# Minibinder mutations against a Psychromonas TIGR01244 family sulfur transferase

Target sulfur transferase: MLQIKPLTNNFSVSPQISLDDLSVIAVLGYKSVINNRPDGETSDQVENNIIKEKCVELGLEYLYLPVVASQITSKDCQGLSHYLSKMPKPIFAFCRTGTRSCLLWLGSAEDKQILECRVQEAKIQGYQFDMDHLVSLMNG

Starting binder: QQALIEAIEDAQDQLEVQLLAARKEARSHSDSGSRRRRRRLRRMMRIIRRILEILSRIADYLRSLQ

Folding the sequences together gives this model.
Amino acid sequence: MLQIKPLTNNFSVSPQISLDDLSVIAVLGYKSVINNRPDGETSDQVENNIIKEKCVELGLEYLYLPVVASQITSKDCQGLSHYLSKMPKPIFAFCRTGTRSCLLWLGSAEDKQILECRVQEAKIQGYQFDMDHLVSLMNG
Amino acid sequence: QQALIEAIEDAQDQLEVQLLAARKEARSHSDSGSRRRRRRLRRMMRIIRRILEILSRIADYLRSLQ
Repeated sequence: MLQIKPLTNNFSVSPQISLDDLSVIAVLGYKSVINNRPDGETSDQVENNIIKEKCVELGLEYLYLPVVASQITSKDCQGLSHYLSKMPKPIFAFCRTGTRSCLLWLGSAEDKQILECRVQEAKIQGYQFDMDHLVSLMNG
Repeated sequence: QQALIEAIEDAQDQLEVQLLAARKEARSHSDSGSRRRRRRLRRMMRIIRRILEILSRIADYLRSLQ
């Protein structure tokens, strides 16, 4: 079941999606897809190249930007921020549960005031993190 | 079965976030006065990694039943 978690008007996160979910994402008006989940985490996982081929078919811009949750750095967060500023909007990002995509977005906040606002939006969608760790990730 | 897989995946992701936090804390306590705390953190990280491995095997088993 597709579970879209909007964080802003232009950016949403989600758990792992199927190929059929991509057709729905395109119909809903998303223009870009970011895949934050490295290939090979589970045996039933759709590989990124197959997701890319479907995105090309649907006219969705696609970015493979994999991260391992336990190894996310400030540089990874800035990488997401860079692509969020350049890719066609609205943007749909996913990983296993949406947690990594959300964490990257939180750590990309430009200052603590922005981070505090983002934390509230993430909390509404069911994502919570320790504020001190988020500030550390932001400041890098 | 799908609900169980989702709960396991949520737990895995939360534990991985705890690993990230522990790694950052261990690096910030590199001086000699923090040796006991670093040892405790490394032990905790080993336990979390073992739990993640067990959860992965359980989730794989559940997926095989579908």

All structures and binding outcomes here were computed predictions, with no experiment behind them.

## D10->F

The predicted consequence of D10->F was greatly strengthened binding. The starting binder had no reliable placement on the target, whereas this candidate docked with F10, on its first helix, against target T97 and Y127. An aromatic ring probably suited that surface better than a carboxylate, which is costly to strip of water. This candidate became the current lead.

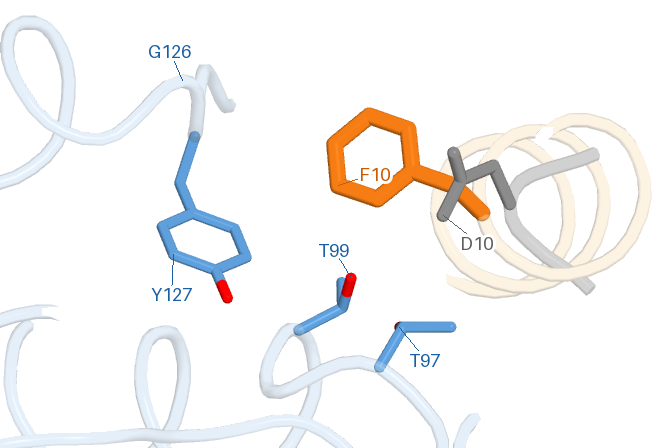
D10->F near target T97 and Y127, with the old side chain gray, the new one orange and target residues blue. Throughout, dashed lines are the polar contacts of just the one model drawn; the text goes by what most predictions agree on, which may be fewer bonds.

## E16->R

Predicted affinity after E16->R fell sharply. Binder E16 had only grazed target A69 and S70, yet with arginine there the model found no convincing complex. Those light contacts did not explain the loss, though repulsion from nearby target R96 was a possible cause.

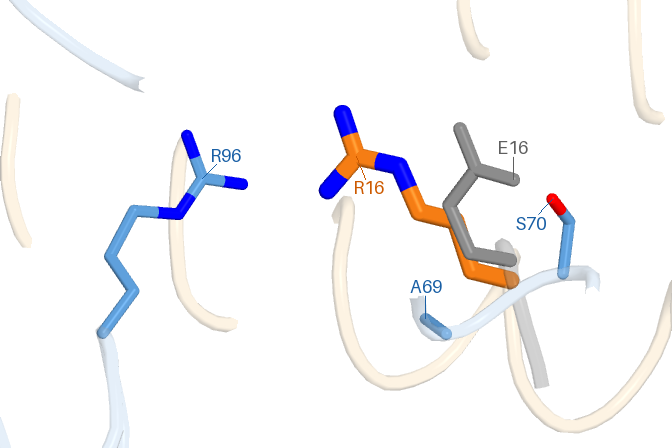
E16->R overlaid on the earlier pose, with target A69, S70 and R96.

## Q14->R

Candidate Q14->R was modelled as a severely compromised binder. Binder Q14 had hydrogen-bonded to target T99 and the backbone of target Q128, and the mutant had no dependable placement. Arginine's length or positive charge may have been hard to accommodate there.

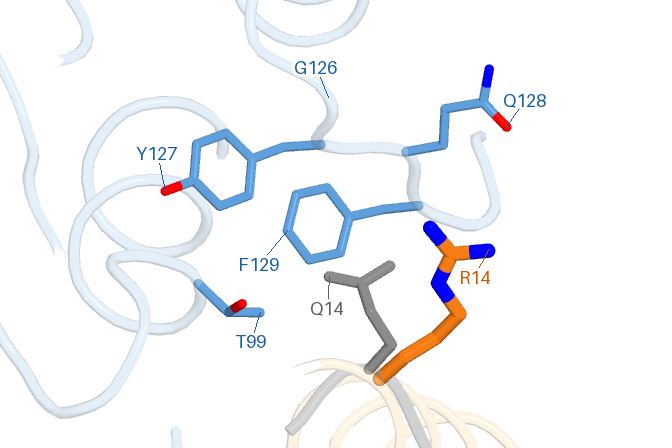
Q14->R beside target T99, Y127, Q128 and F129.

## E9->M and Q12->K

Together, E9->M and Q12->K greatly weakened predicted binding. Both original residues had engaged target R96, with E9 resting against it and making a backbone hydrogen bond, and Q12 also hydrogen-bonding to it. No credible complex remained. Removing an acid and adding a base beside an arginine was plausibly unfavorable, but neither mutation was tested alone.

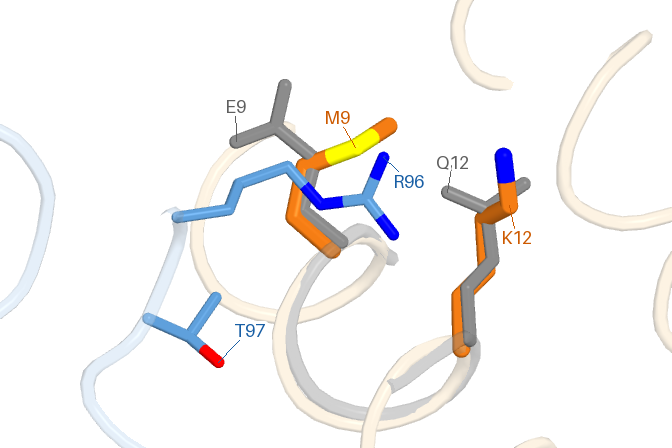
E9->M and Q12->K beside target R96 and T97.

## Q14->Y and L20->H

Computed affinity after Q14->Y and L20->H was about unchanged. Binder Y14 gave up the glutamine's hydrogen bonds and only brushed target T99 and Q128. Binder L20 had lain against target S70, I72 and H133, while H20 met S70 and Q71 and hydrogen-bonded to the backbone of S70 and I72. Binder R23 lost its own bond to the S70 backbone. Gains and losses may have balanced, and the current lead was kept.

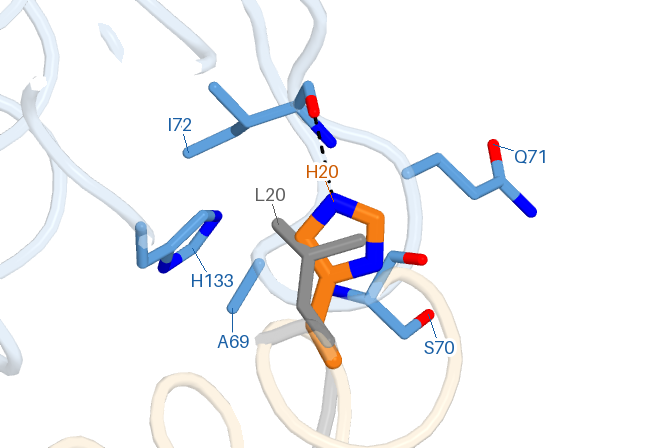
L20->H beside target S70, Q71, I72 and H133.

## F10->K and L20->Q

The candidate with F10->K and L20->Q behaved as a much poorer binder in the prediction and could not be placed reliably. Polar side chains replaced both the ring against target T97 and Y127 and the leucine against target I72, so a loss of hydrophobic contact was a likely cause.

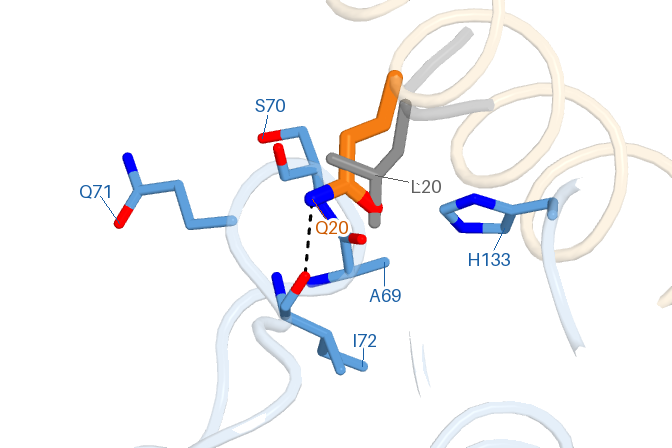
L20->Q beside target S70, I72 and H133.

## F10->L and V17->M

The expected result of F10->L with V17->M was far weaker binding, with no trustworthy docking. Binder V17 had nestled against target L103 and F129. Both mutations kept hydrophobic character, which suggested that shape mattered too: leucine lacks the flat ring that met target Y127, and methionine may have been too long for the valine's space.

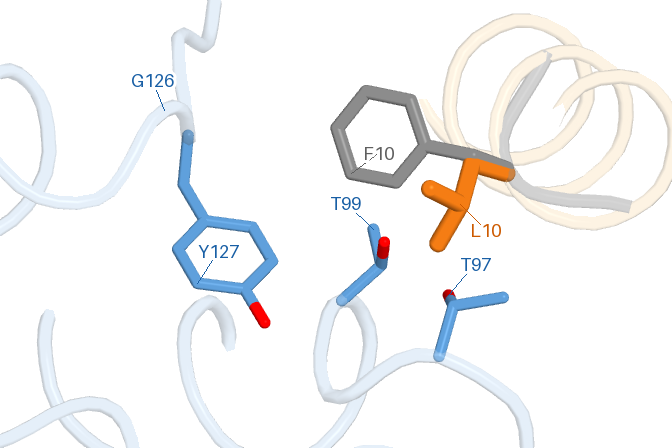
F10->L overlaid on the earlier pose, with target T97 and Y127.

## E9->S and V17->A

Modelled affinity after E9->S and V17->A was much reduced, and the binder's position became uncertain. Both side chains were shortened, one losing its charge beside target R96 and the other losing the methyl groups that could reach target L103 and F129. Either loss could have been responsible.

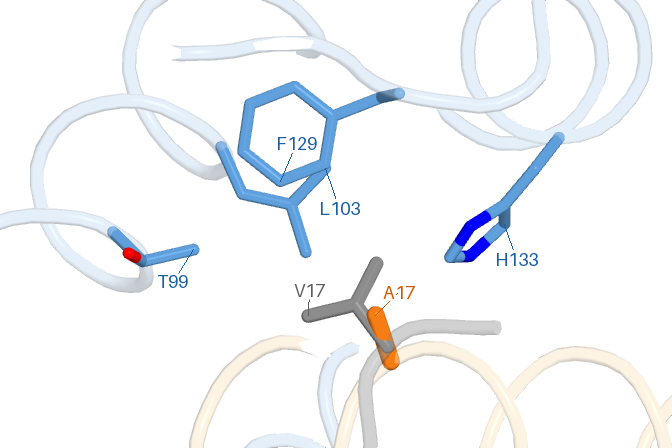
V17->A beside target L103 and F129.

## E9->Y and D13->K

With E9->Y and D13->K, the candidate was predicted to be a badly compromised binder without a settled binding mode. Binder D13 had formed a salt bridge with target R96, hydrogen-bonded to target T97 and fitted against T97 and T99. Reversing its charge while also removing the acid of binder E9 probably turned attraction to R96 into repulsion.

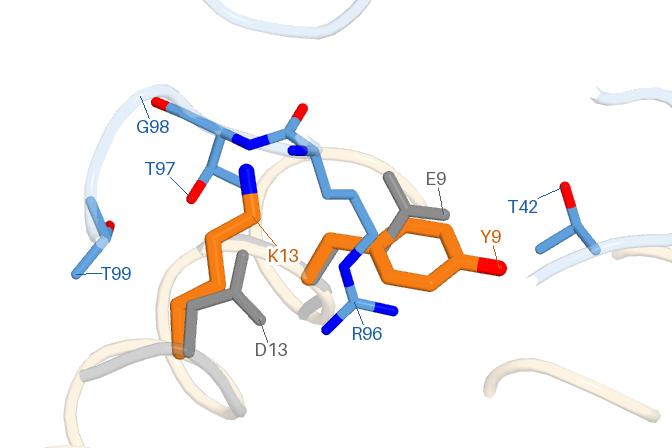
D13->K and E9->Y overlaid on the earlier pose, with target R96, T97 and T99.

## F10->R and E16->Q

The computed consequence of F10->R and E16->Q was a large loss of binding, leaving no convincing complex. The ring against target T97 and Y127 gave way to a cation, and the acid near target A69 and S70 became neutral. Both the missing ring and the more positive binding face could have contributed.

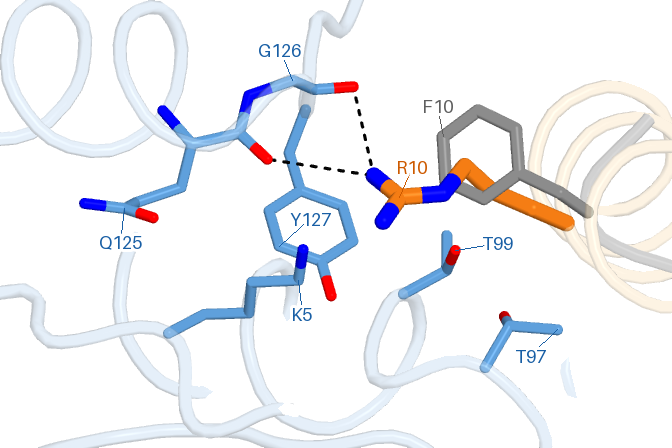
F10->R beside target T97, G126 and Y127.

## Q14->Y

Predicted affinity after Q14->Y alone was essentially unchanged. Binder Y14 made only glancing contact with target Q128, so the glutamine's hydrogen bonds to target T99 and Q128 appeared dispensable. The earlier arginine result therefore more likely reflected something arginine introduced, such as charge. The current lead kept Q14.

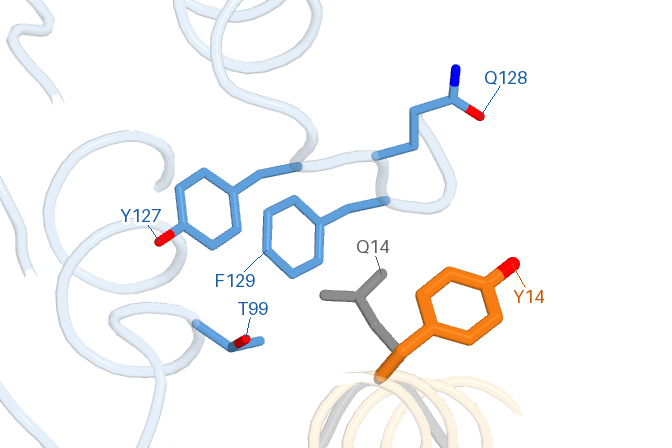
Q14->Y beside target T99 and Q128.

## F10->Q and E16->A

The candidate carrying F10->Q and E16->A was modelled as a weaker binder, although it still docked. Binder Q10 stayed against target Y127 but lost T97, and binder A16 only skimmed target A69. Glutamine's flat amide may have partly stood in for the ring, though its effect could not be separated from the alanine's.

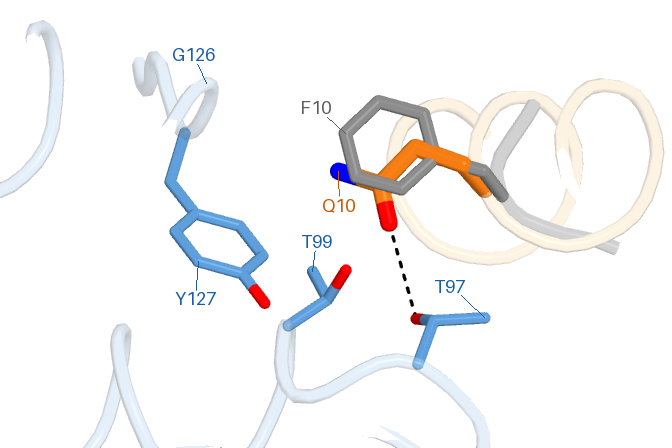
F10->Q beside target T97 and Y127.

## D13->S and L20->I

The mutations D13->S and L20->I severely weakened predicted binding, and no reliable placement emerged. Serine could not reproduce the aspartate's salt bridge to target R96, which was the most obvious explanation. Isoleucine branches closer to the backbone than leucine, however, and may also have fitted poorly against target S70 and I72.

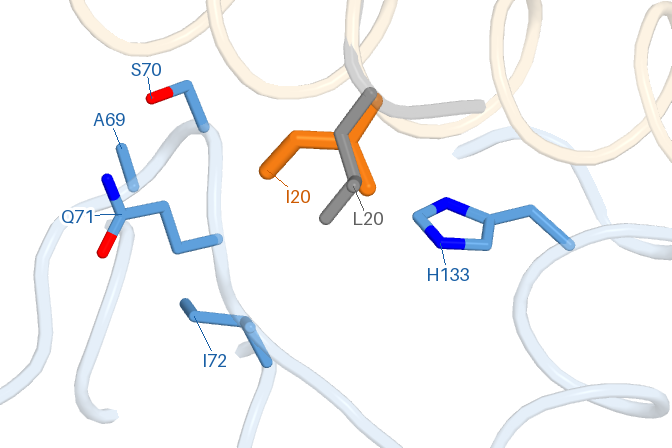
L20->I overlaid on the earlier pose, with target S70, I72 and H133.

## V17->R and R23->T

Expected affinity after V17->R and R23->T dropped steeply, with no well-defined complex. A long, charged arginine was probably a poor match for the nonpolar spot at target L103 and F129. Threonine was also likely too short to keep the hydrogen bond from binder R23 to the backbone of target S70.

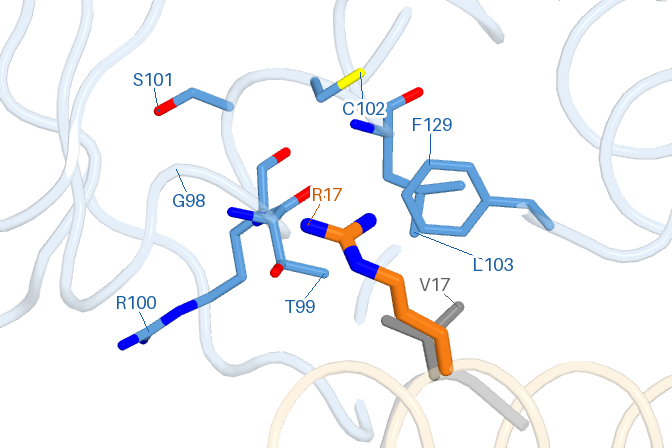
V17->R overlaid on the earlier pose, with target T99, R100, L103 and F129.

## K24->M and E53->A

The candidate with K24->M and E53->A behaved as a greatly improved binder in the model. Binder K24 had hydrogen-bonded to target S136, whereas M24 lay against target H133. Binder position 53, on the second helix, had no persistent target contact before or after.

Elsewhere, binder E16 gained a hydrogen bond to target S70, binder L19 settled against that serine, and binder R63 met target T42. The backbone hydrogen bonds linking binder E9 to target R96 and binder Q14 to target Q128 disappeared, as did the contact of binder F10 with target T97. Methionine against the histidine ring was a plausible source of the gain, but an indirect effect of A53 could not be excluded. Both mutations entered the current lead.

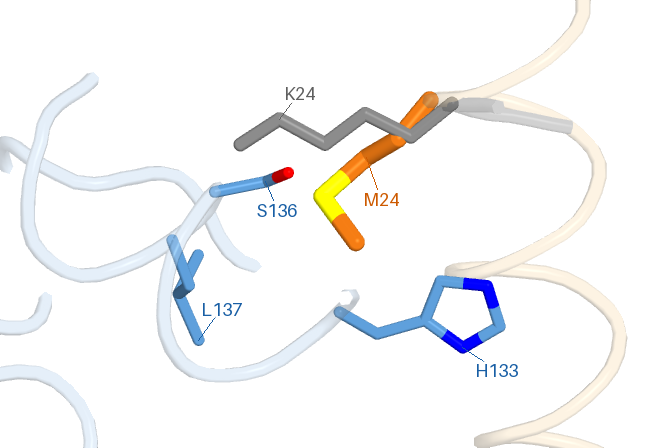
K24->M beside target H133, S136 and L137.

## E9->T and L19->I

The predicted effect of E9->T and L19->I was much weaker binding. Binder T9 still met target R96, I19 still met target S70, and binder F10, V17 and L20 even gained contacts. Binder R63, however, lost its contact with target T42 and a salt bridge to target D44. That loss, or the lower helix propensity of the beta-branched replacements, may have outweighed the gains.

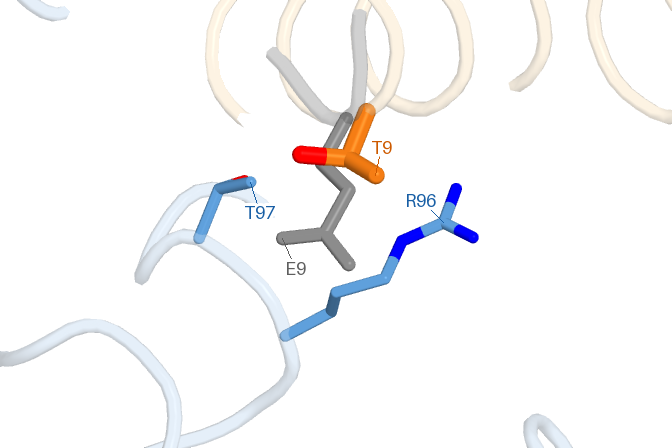
E9->T beside target R96 and T97.

## A21->G and R23->K

Computed affinity after A21->G and R23->K improved. Binder A21 had rested against target H133, which G21 scarcely reached, and K23 kept the arginine's hydrogen bond to the target S70 backbone. Binder F10 regained target T97. The helix may have seated a little differently, but the contacts did not clearly explain the gain. The pair was carried forward in the current lead.

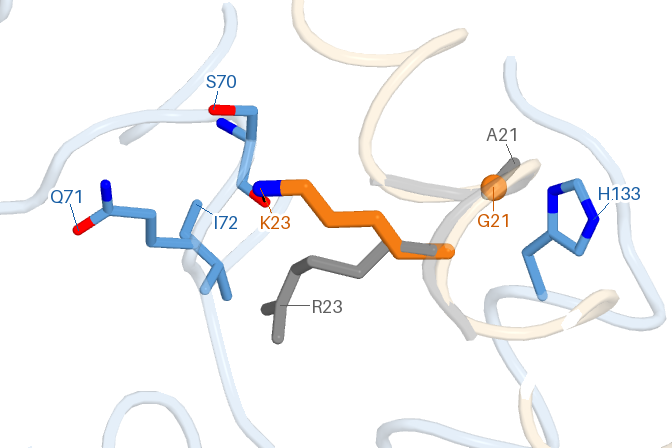
R23->K and A21->G beside target S70, Q71, I72 and H133.

## E9->R and M24->V

With E9->R and M24->V, the candidate was predicted to be a far poorer binder. Binder R9 kept contact with target R96 and made a backbone hydrogen bond to it, but brought like charges together. In the current lead, M24 reached target H133 and L137, while V24 only grazed target S136. Binder Q12 and E16 also lost contacts, although Q14 and L20 gained some. Repulsion and the shorter hydrophobic reach were both plausible causes.

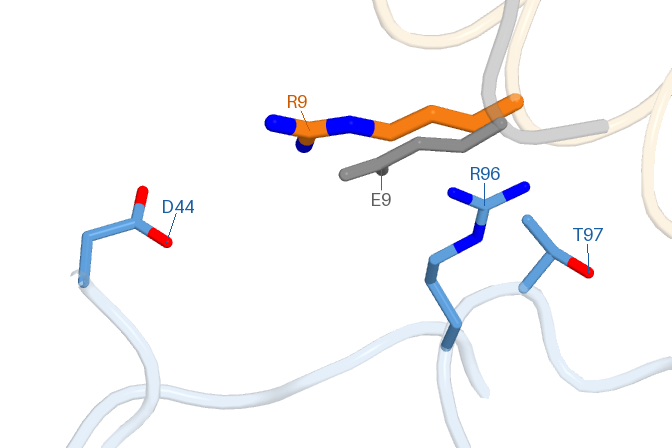
E9->R beside target D44, R96 and T97.

## L20->Y and E25->A

The modelled consequence of L20->Y and E25->A was weakened binding. Binder Y20 leaned on target S70 and H133 and hydrogen-bonded to the target I72 backbone, but A25 lost the glutamate's hydrogen bond and contact with H133. Binder E16 left target A69 and S70, binder Q12 left target R96, and binder R63 drew close to that like-charged arginine. New hydrogen bonds from binder E9 and Q14 apparently did not compensate.

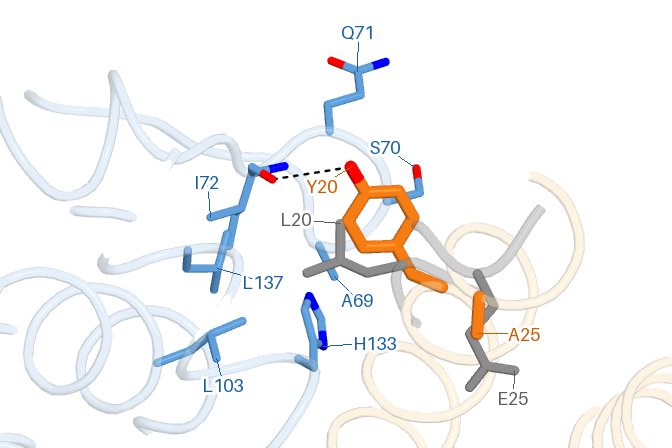
L20->Y and E25->A beside target S70, I72 and H133.

## The design carrying D10->F, A21->G, R23->K, K24->M and E53->A

The best design overall was: QQALIEAIEFAQDQLEVQLLGAKMEARSHSDSGSRRRRRRLRRMMRIIRRILAILSRIADYLRSLQ

It formed a confidently modelled interface and was predicted to bind far better than the starting binder.

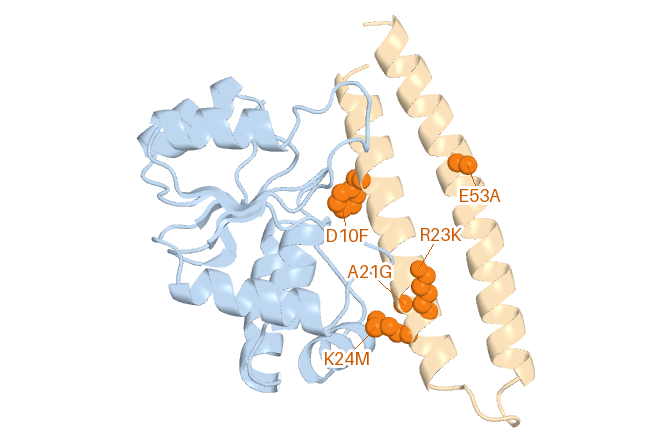
The whole final complex, with the target pale blue, the binder pale orange and side chains that differ from the start as orange spheres.

## What the predictions favored

The predictions favored a first helix that combined well-fitted hydrophobic side chains with acids near target R96. Phenylalanine at binder position 10, against target T97 and Y127, had the clearest support, as the only gain traced to a single mutation. The other favored hydrophobic residues were a compact V17 against target L103 and F129, L19 and L20 along the target loop from S70 to I72, and a long M24 reaching target H133 and L137. Evidence for these came from paired mutations and was less certain.

Among the polar residues, the preferred arrangement had binder D13 salt-bridged to target R96, flanked by binder E9 and Q12. Binder E16 and K23 hydrogen-bonded to target S70, and binder E25 to target H133, while R63 on the second helix paired with target D44. Binder position 14 tolerated tyrosine, position 20 accepted histidine alongside it, and position 21 could be as small as glycine when paired with K23.

The predictions argued against positive charge at binder positions 9, 10, 12, 13, 14, 16 and 17, since every candidate that put lysine or arginine there fared far worse. They also disfavored candidates that replaced F10, resized V17, shortened M24 or removed the interface acids, even in cases where new contacts appeared elsewhere.